A phenylalanine in a loop, beside a helical stretch bearing leucine, isoleucine and basic side chains, marks this site on the regulatory protein RecX from Cytophagales. All structures and outcomes here are computed predictions that no measurement has verified.

The target sequence: MTDLIIKEALIKYSRYCACREVCATDLKKKILMDKKLQVTSSEVEKIIDQLIDEGFINEERFASAFVNDHFRFNKWGKIKIRYQLRSKGIQEDYIQTALNTIPASDYKELLKELALKKWDKLASEDDIHKKRMKCANYLSSRGFESDLIFSELEKL

The starting minibinder, 66 residues long: MSEKEAYKIFRTTFRVLESAIENGSLDSETLKENLDKLESIPEEYYSEMMKKSIQYLRLALKLKNE

In silico complex, binder last:
């Protein structure tokens, strides 16, 4: 199936995919919003299917890149990363495999770093239990597991 | 061949082929010559970006000829 508008979209979006990993959910939205193409939802599904078949979209690779970027640069915990990948429709085994690539020592070191930085910013809080709860809430909002959070905060 | 030499071949050849796609003027001998250059890069030097870029060029050239 190769009418003119679909050909134009395939050329444009295969180039877009060449230098970045994308998931189908996000790219569908982007193509639907493309004012020059003005494609229907049915046409977008055909475009996405072909981009997957040709290897431009690979959701296992997307999950791996997403985990690496959001752990390393956004400094998110696994709960938040997993939630975001699920909301994008990524299948659970891809999510689990991607999260398993984070070395356990690196994960604990990031949590320790963030806990210490937040603790130091709360130096004016004299109530140690309130200080711990403020740190725990912050770390939880970044997606870290509560057992790991309290294990680190006990050390402070 | 070094990783830097492989990347330089890739960039130069990609620029030639993409210009041909944009202009719609495509000498079949020049096309084959540049595709052969890309395929001469050992796969051990292919980044994922290079793989997808080569695949984009193939798809775009195919669709432009239809």
């Amino acid at each position: 199936m190769t009418d003119l508008i679909i050909k134009e979209a395939l050329i444009k979006y295969s180039r877009y995919c060449a230098c970045r990993e994308v998931c189908a959910t996000d790219l569908k939205k982007k193509i639907l919003m493309d004012k020059k193409l003005q494609v229907t939802s049915s046409e977008v599904e055909k475009i996405i299917d072909q981009l997957i078949d040709e290897g431009f979209i690979n959701e296992e690779r997307f999950a791996s890149a997403f985990v690496n970027d959001h752990f390393r640069f956004n400094k998110w915990g696994k709960i938040k990363i997993r939630y975001q990948l699920r909301s994008k429709g990524i299948q659970e085994d891809y999510i689990q495999t991607a999260l398993n690539t984070i070395p356990a020592s690196d994960y604990k070191e990031l949590l320790k770093e963030l806990a210490l930085k937040k603790w130091d910013k709360l130096a004016s809080e004299d109530d140690i239990h309130k200080k711990r709860m403020k740190c725990a809430n912050y770390l939880s909002s970044r997606g870290f597991e509560s057992d790991l959070i309290f294990s680190e905060l006990e050390k402070l | 061949m070094s990783e830097k030499e492989a990347y330089k071949i890739f960039r130069t050849t990609f620029r030639v082929l993409e210009s041909a796609i944009e202009n719609g003027s495509l000498d079949s001998e020049t096309l084959k010559e540049n595709l052969d250059k890309l395929e001469s890069i050992p796969e051990e030097y292919y980044s994922e970006m290079m793989k997808k870029s080569i695949q984009y060029l193939r798809l775009a050239l195919k669709l432009k000829n239809e």

The binder meets the target mostly through its third helix, which runs past that phenylalanine, Phe56. Each variant is made from the incumbent, the best design so far, and compared with it.

A60G removes a third-helix methyl group that rests on target Ile11. The change is predicted to be neutral for binding. Glycine only grazes Ile11, and binder Gln55 loses its hydrogen bond to the backbone of target Glu54, so neither contact seems to contribute much. The starting design stays.

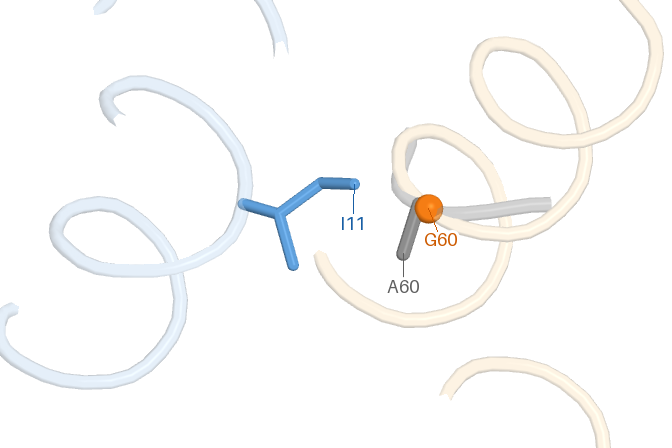
A60G beside target Ile11, with the old side chain gray, the new one orange and target residues blue. Only one of the repeated predictions is pictured each time, with dashes for its possible hydrogen bonds; the text goes by what most predictions agree on, which may be fewer bonds.

Y56R/L59Y replaces binder Tyr56, which lies against target Ile11, Ser14, Arg15 and Phe56, and binder Leu59, which also meets Phe56. The predicted consequence for complex formation is a large loss. The variant cannot be placed reliably on the target. An arginine would plausibly be repelled by target Arg15, but the two substitutions cannot be judged separately here.

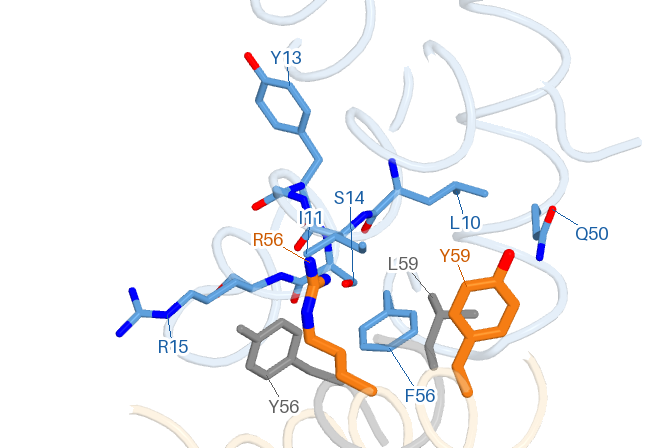
Y56R/L59Y laid onto the incumbent's pose, near target Ile11, Ser14, Arg15 and Phe56.

M49G/Q55N shortens binder Met49, which touches target Cys19, and binder Gln55, which bonds to the backbone of target Glu54 and leans on Phe56. The modelled interface is plausibly as stable as before. Glycine just brushes target Ala18, while asparagine keeps the Phe56 contact without the hydrogen bond. Neither original side chain appears essential.

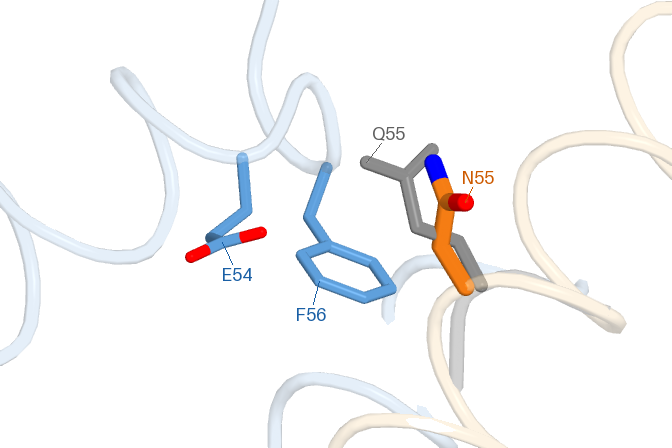
Q55N, from M49G/Q55N, with target Glu54 and Phe56.

Q55N alone takes one methylene from the same contact with target Glu54 and Phe56. Carrying it, the computed complex appears about as stable as the incumbent. Again the packing survives and the hydrogen bond goes, perhaps cheaply because water can satisfy the backbone instead.

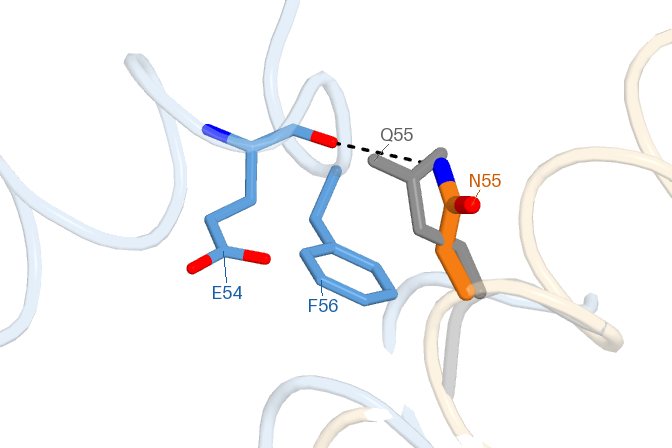
Q55N with target Glu54 and Phe56.

E66Q neutralizes the binder's terminal side chain, which lies along target Lys7 and forms a salt bridge with it. In the prediction, this variant looks like a wash. Glutamine still lies along Lys7 and hydrogen-bonds to it, which may make up for the lost charge pair.

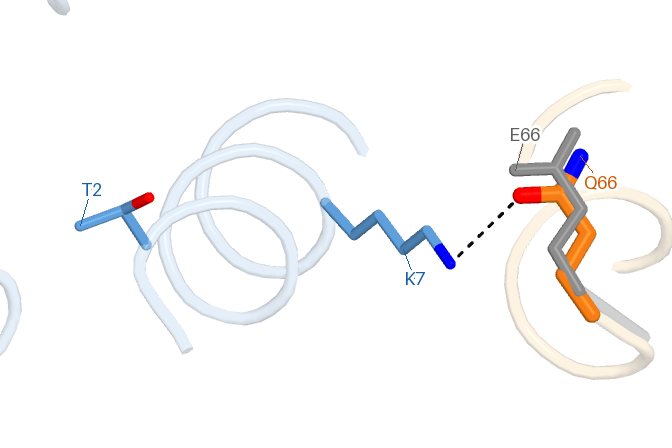
E66Q with target Thr2 and Lys7.

F14M/L17I alters the binder's first helix, where Phe14 skims target Arg15 and Leu17 has no lasting contact with the target. Here the call is that predicted binding is up, and this variant becomes the incumbent. Neither new residue holds a contact with the target, but binder Ile21 now packs against Arg15 in place of binder Glu18. The first helix may be settling differently, though neither substitution can be credited alone.

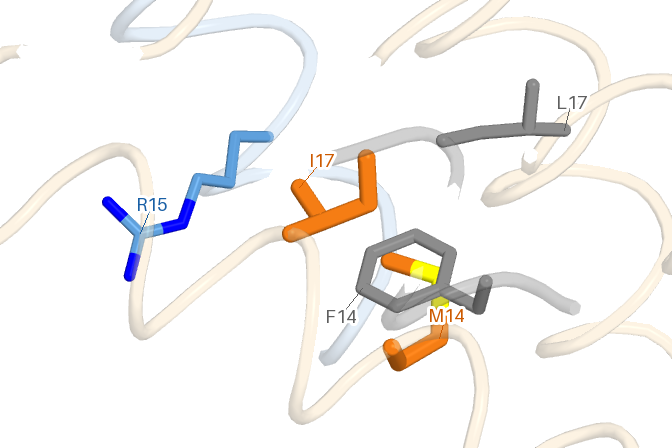
F14M/L17I with target Arg15.

M49T/E66A changes binder Met49, now only grazing target Ala18, and binder Glu66, the salt-bridge partner of target Lys7. The change is predicted to hurt binding. Threonine grazes Ala18 much as methionine does, while alanine hardly reaches Lys7. Leaving that lysine without a polar partner could explain the loss, as could threonine's poor fit to a helix.

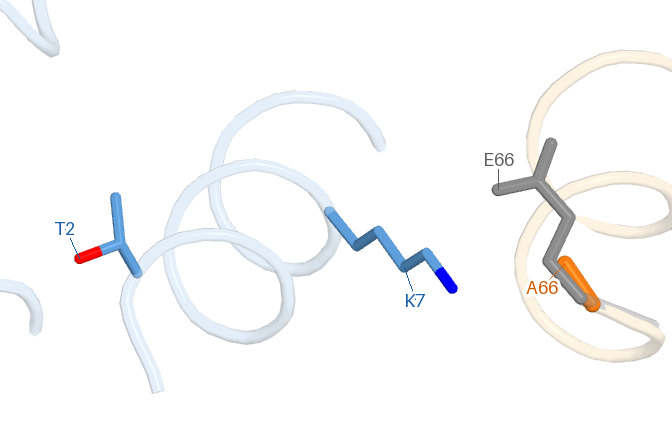
E66A, from M49T/E66A, with target Thr2 and Lys7.

L63F/E66Q enlarges binder Leu63, which nestles against target Lys7, Leu10 and Ile11, and removes the charge paired with Lys7. For complex formation, the computed result is no real difference. Phenylalanine meets the same three residues, and glutamine hydrogen-bonds to Lys7. Binder Tyr56 and Ala60 slip off target Ile11, and binder Leu59 off target Phe56, while binder Lys52 and Gln55 gain contacts. These shifts may roughly cancel.

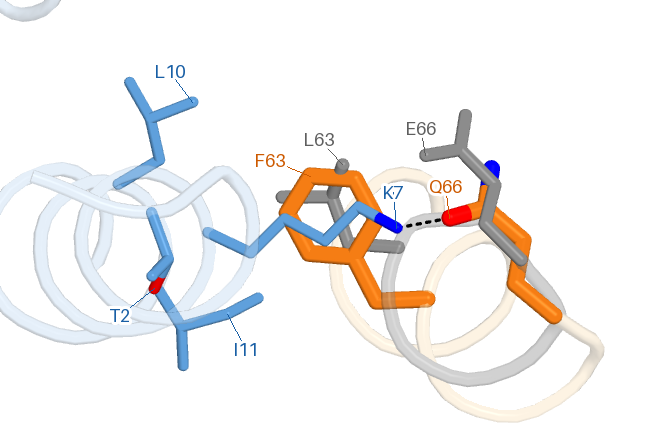
L63F/E66Q with target Thr2, Lys7, Leu10 and Ile11.

Y56Q exchanges the binder ring lying among target Ile11, Ser14, Arg15 and Phe56 for a flexible amide. The predicted interface is far less stable, and no dependable binding arrangement emerges. This isolates the tyrosine, whose broad face probably links the target's helix and loop as glutamine cannot. Its removal could also account for the Y56R/L59Y result.

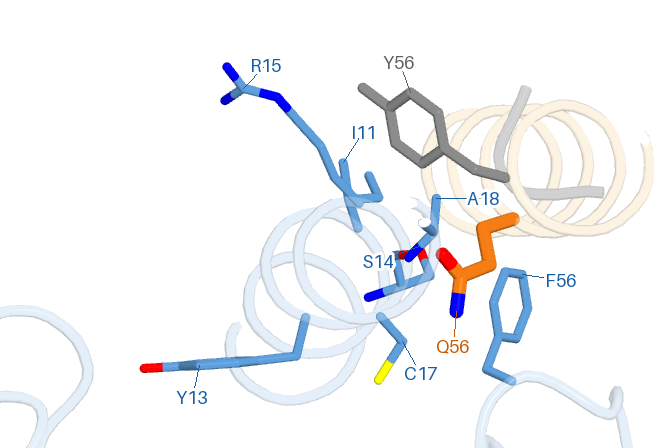
Y56Q laid onto the incumbent's pose, near target Ile11, Ser14, Arg15 and Phe56.

E66Q returns on its own, now alongside the incumbent's F14M/L17I, at the salt bridge to target Lys7. As modelled, the variant looks like an even trade. Glutamine again packs against the lysine and hydrogen-bonds to it, suggesting that a neutral polar partner is enough.

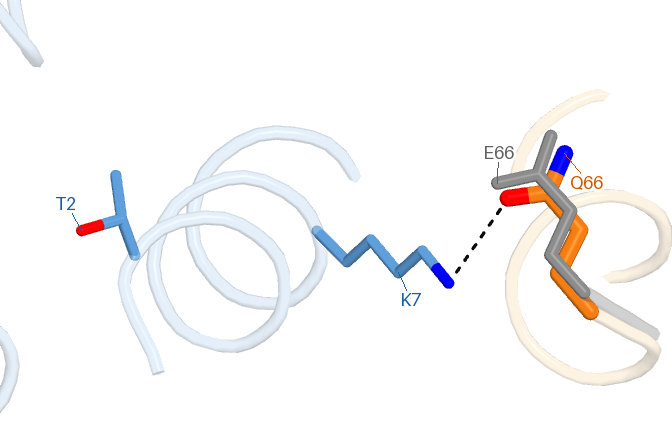
E66Q beside target Thr2 and Lys7.

A60H puts an imidazole ring where the binder's methyl group meets target Ile11. The call is that expected binding goes up, and A60H joins F14M/L17I in the incumbent. Histidine rests on Ile11, and binder Lys52 regains packing against target Cys17. The flat ring probably covers more of the isoleucine while leaving its polar edge available to water.

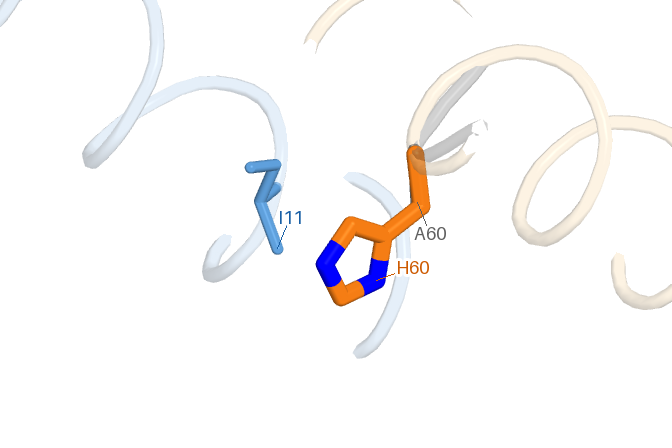
A60H with target Ile11.

Q55S trims binder Gln55, which in this incumbent hydrogen-bonds to target Glu54 and touches Phe56. The change is computed to be neutral for binding. Serine retains only the Phe56 contact, further evidence that the hydrogen bond is dispensable.

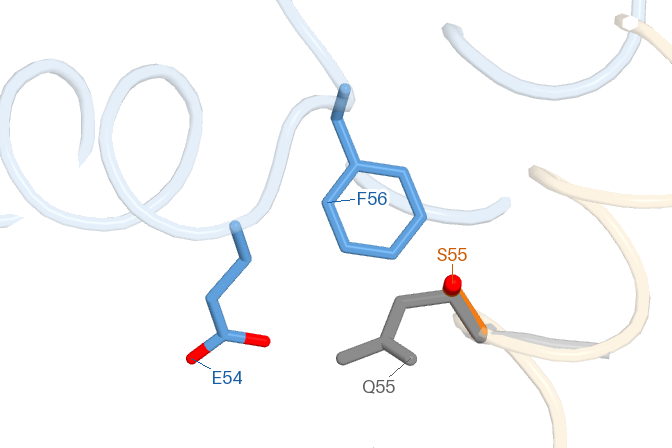
Q55S with target Glu54 and Phe56.

H60I swaps the binder ring on target Ile11 for a branched aliphatic side chain. The predicted consequence for the complex is a heavy loss. The new isoleucine finds no lasting contact, and binder Ile21, Leu59 and Leu63 come away from target Arg15, Phe56 and Leu10, respectively. Since glycine, alanine and histidine are all accommodated, branching close to the backbone may be what disturbs the fit.

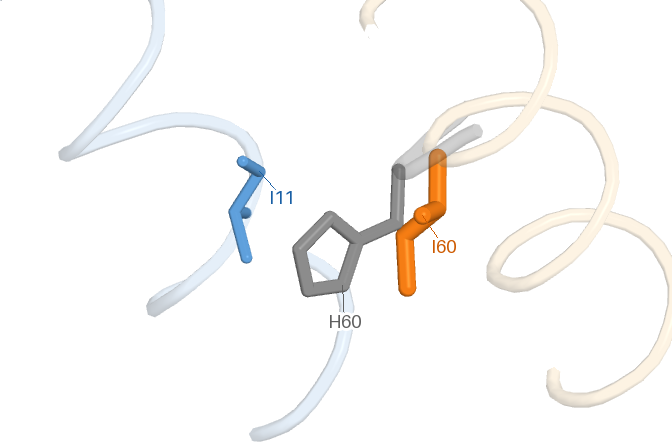
H60I with target Ile11.

E48P/Q55R replaces binder Glu48, which packs against target Arg61 in a salt bridge, and binder Gln55, the partner of target Glu54 and Phe56. The modelled interface is plausibly less stable. Proline makes no sustained contact, arginine keeps only Phe56, and binder Lys52 loses its packing on target Cys17. The missing salt bridge, proline's effect on the helix and the added positive charge could each contribute.

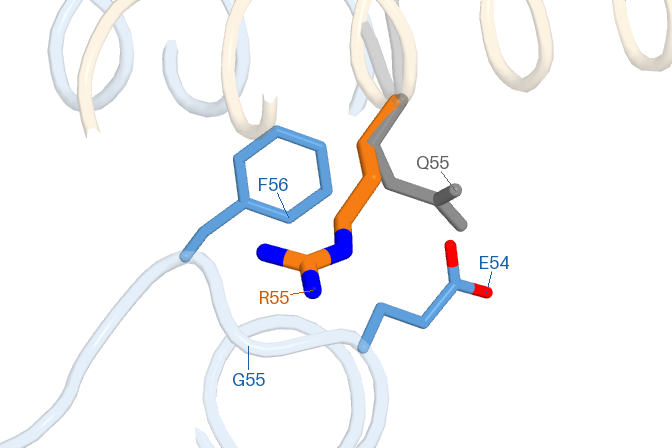
Q55R, from E48P/Q55R, with target Glu54, Gly55 and Phe56.

M49L/Q55R combines the same arginine with leucine in place of binder Met49, which skims target Ala18 and Cys19. Carrying both, the predicted complex appears less stable than the incumbent. Leucine skims the same pair, and arginine meets target Phe56 without bonding to Glu54. Binder Lys52 and Tyr56 lose packing on target Cys17 and Ile11, respectively. Arginine is the common suspect in these two variants, although it is never tested alone.

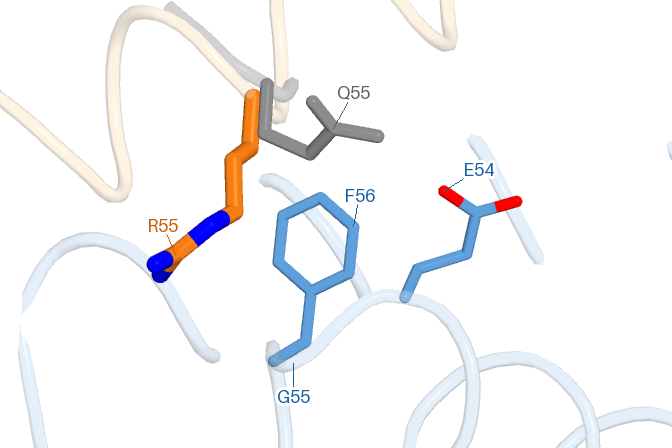
Q55R, from M49L/Q55R, with target Glu54, Gly55 and Phe56.

Q55K places a lysine where the binder's glutamine meets target Glu54 and Phe56. In the prediction, it looks like a wash. Lysine touches Phe56 and hydrogen-bonds to the Glu54 backbone. Positive charge therefore seems tolerable here, so any cost of arginine may lie in its bulkier tip.

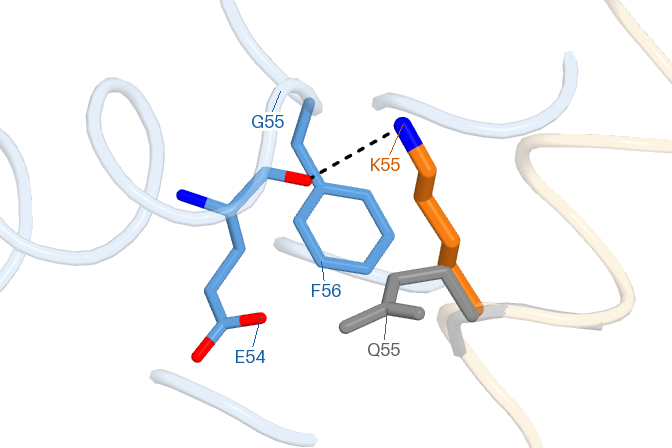
Q55K with target Glu54, Gly55 and Phe56.

L63A cuts back the binder leucine that sits against target Lys7, Leu10 and Ile11. The change is predicted to hurt binding badly. Alanine holds none of these contacts, the binder shifts, and its Ile21, Lys52 and Leu59 lose packing on the target. Given that phenylalanine is tolerated, hydrophobic bulk here probably anchors this end of the helix.

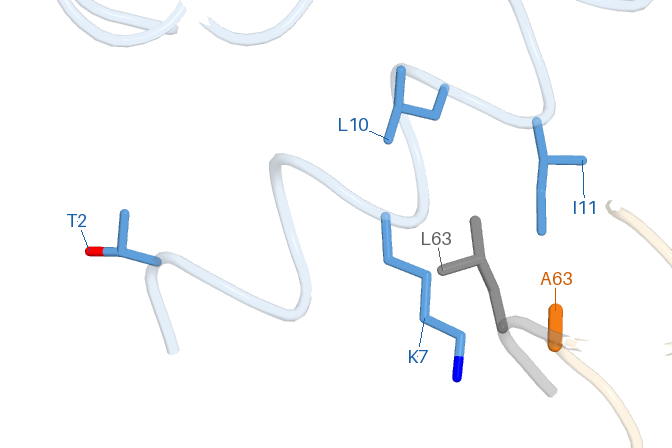
L63A with target Thr2, Lys7, Leu10 and Ile11.

K52G removes a binder side chain that hydrogen-bonds to the backbone of target Cys17 and Arg20, lies on Cys17 and Ala18, and pairs with Glu21, close to the like charge of Arg61. The call is that predicted binding is sharply down. Glycine merely brushes Ala18. Binder Glu48 loses target Arg61 and binder Ile21 loses target Arg15, and a new salt bridge from binder Lys62 to target Glu54 does not compensate. Lys52 likely fastens the binder to the target's loop, and glycine may also loosen the helix.

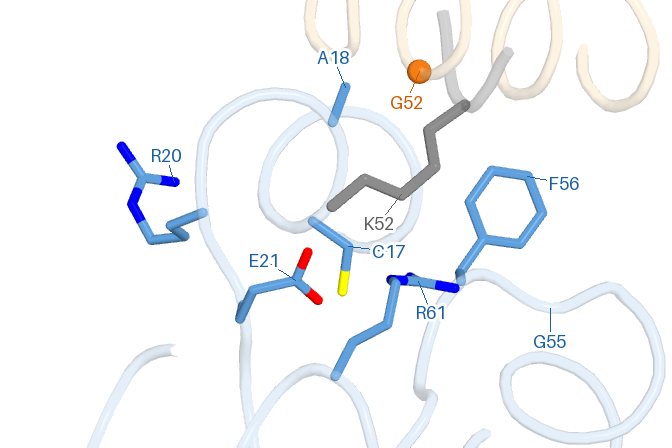
K52G with target Cys17, Ala18, Arg20, Glu21 and Arg61.

The best design carries F14M/L17I/A60H and is predicted to bind far better than the start.

Its sequence: MSEKEAYKIFRTTMRVIESAIENGSLDSETLKENLDKLESIPEEYYSEMMKKSIQYLRLHLKLKNE

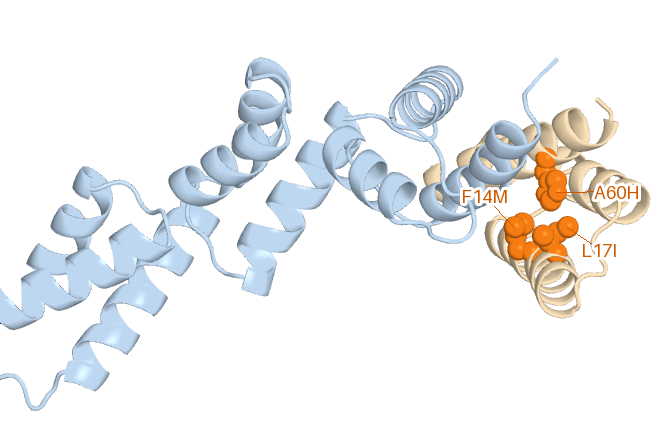
The whole final complex, with the target pale blue, the binder pale orange and the F14M/L17I/A60H side chains as orange spheres.

The predictions favor a binder helix with three anchors: a lysine at 52 for the target's Cys17 and Arg20 backbone and Glu21 charge, a tyrosine at 56 spanning target Ile11, Ser14, Arg15 and Phe56, and a large hydrophobic residue at 63 against target Lys7, Leu10 and Ile11. Histidine is the best of the residues tried at binder position 60, over target Ile11. In the binder's first helix, Met14 and Ile17 are favored as a pair, with Ile21 resting on target Arg15.

On weaker evidence, they favor keeping binder Glu48 opposite target Arg61, and glutamate or glutamine at 66 opposite target Lys7. Binder position 55 accepts glutamine, asparagine, serine or lysine, and position 49 offers little direct contact. The combinations M49T/E66A, E48P/Q55R and M49L/Q55R are disfavored, and the predictions weigh most heavily against stripping any of the three anchors or placing isoleucine at 60.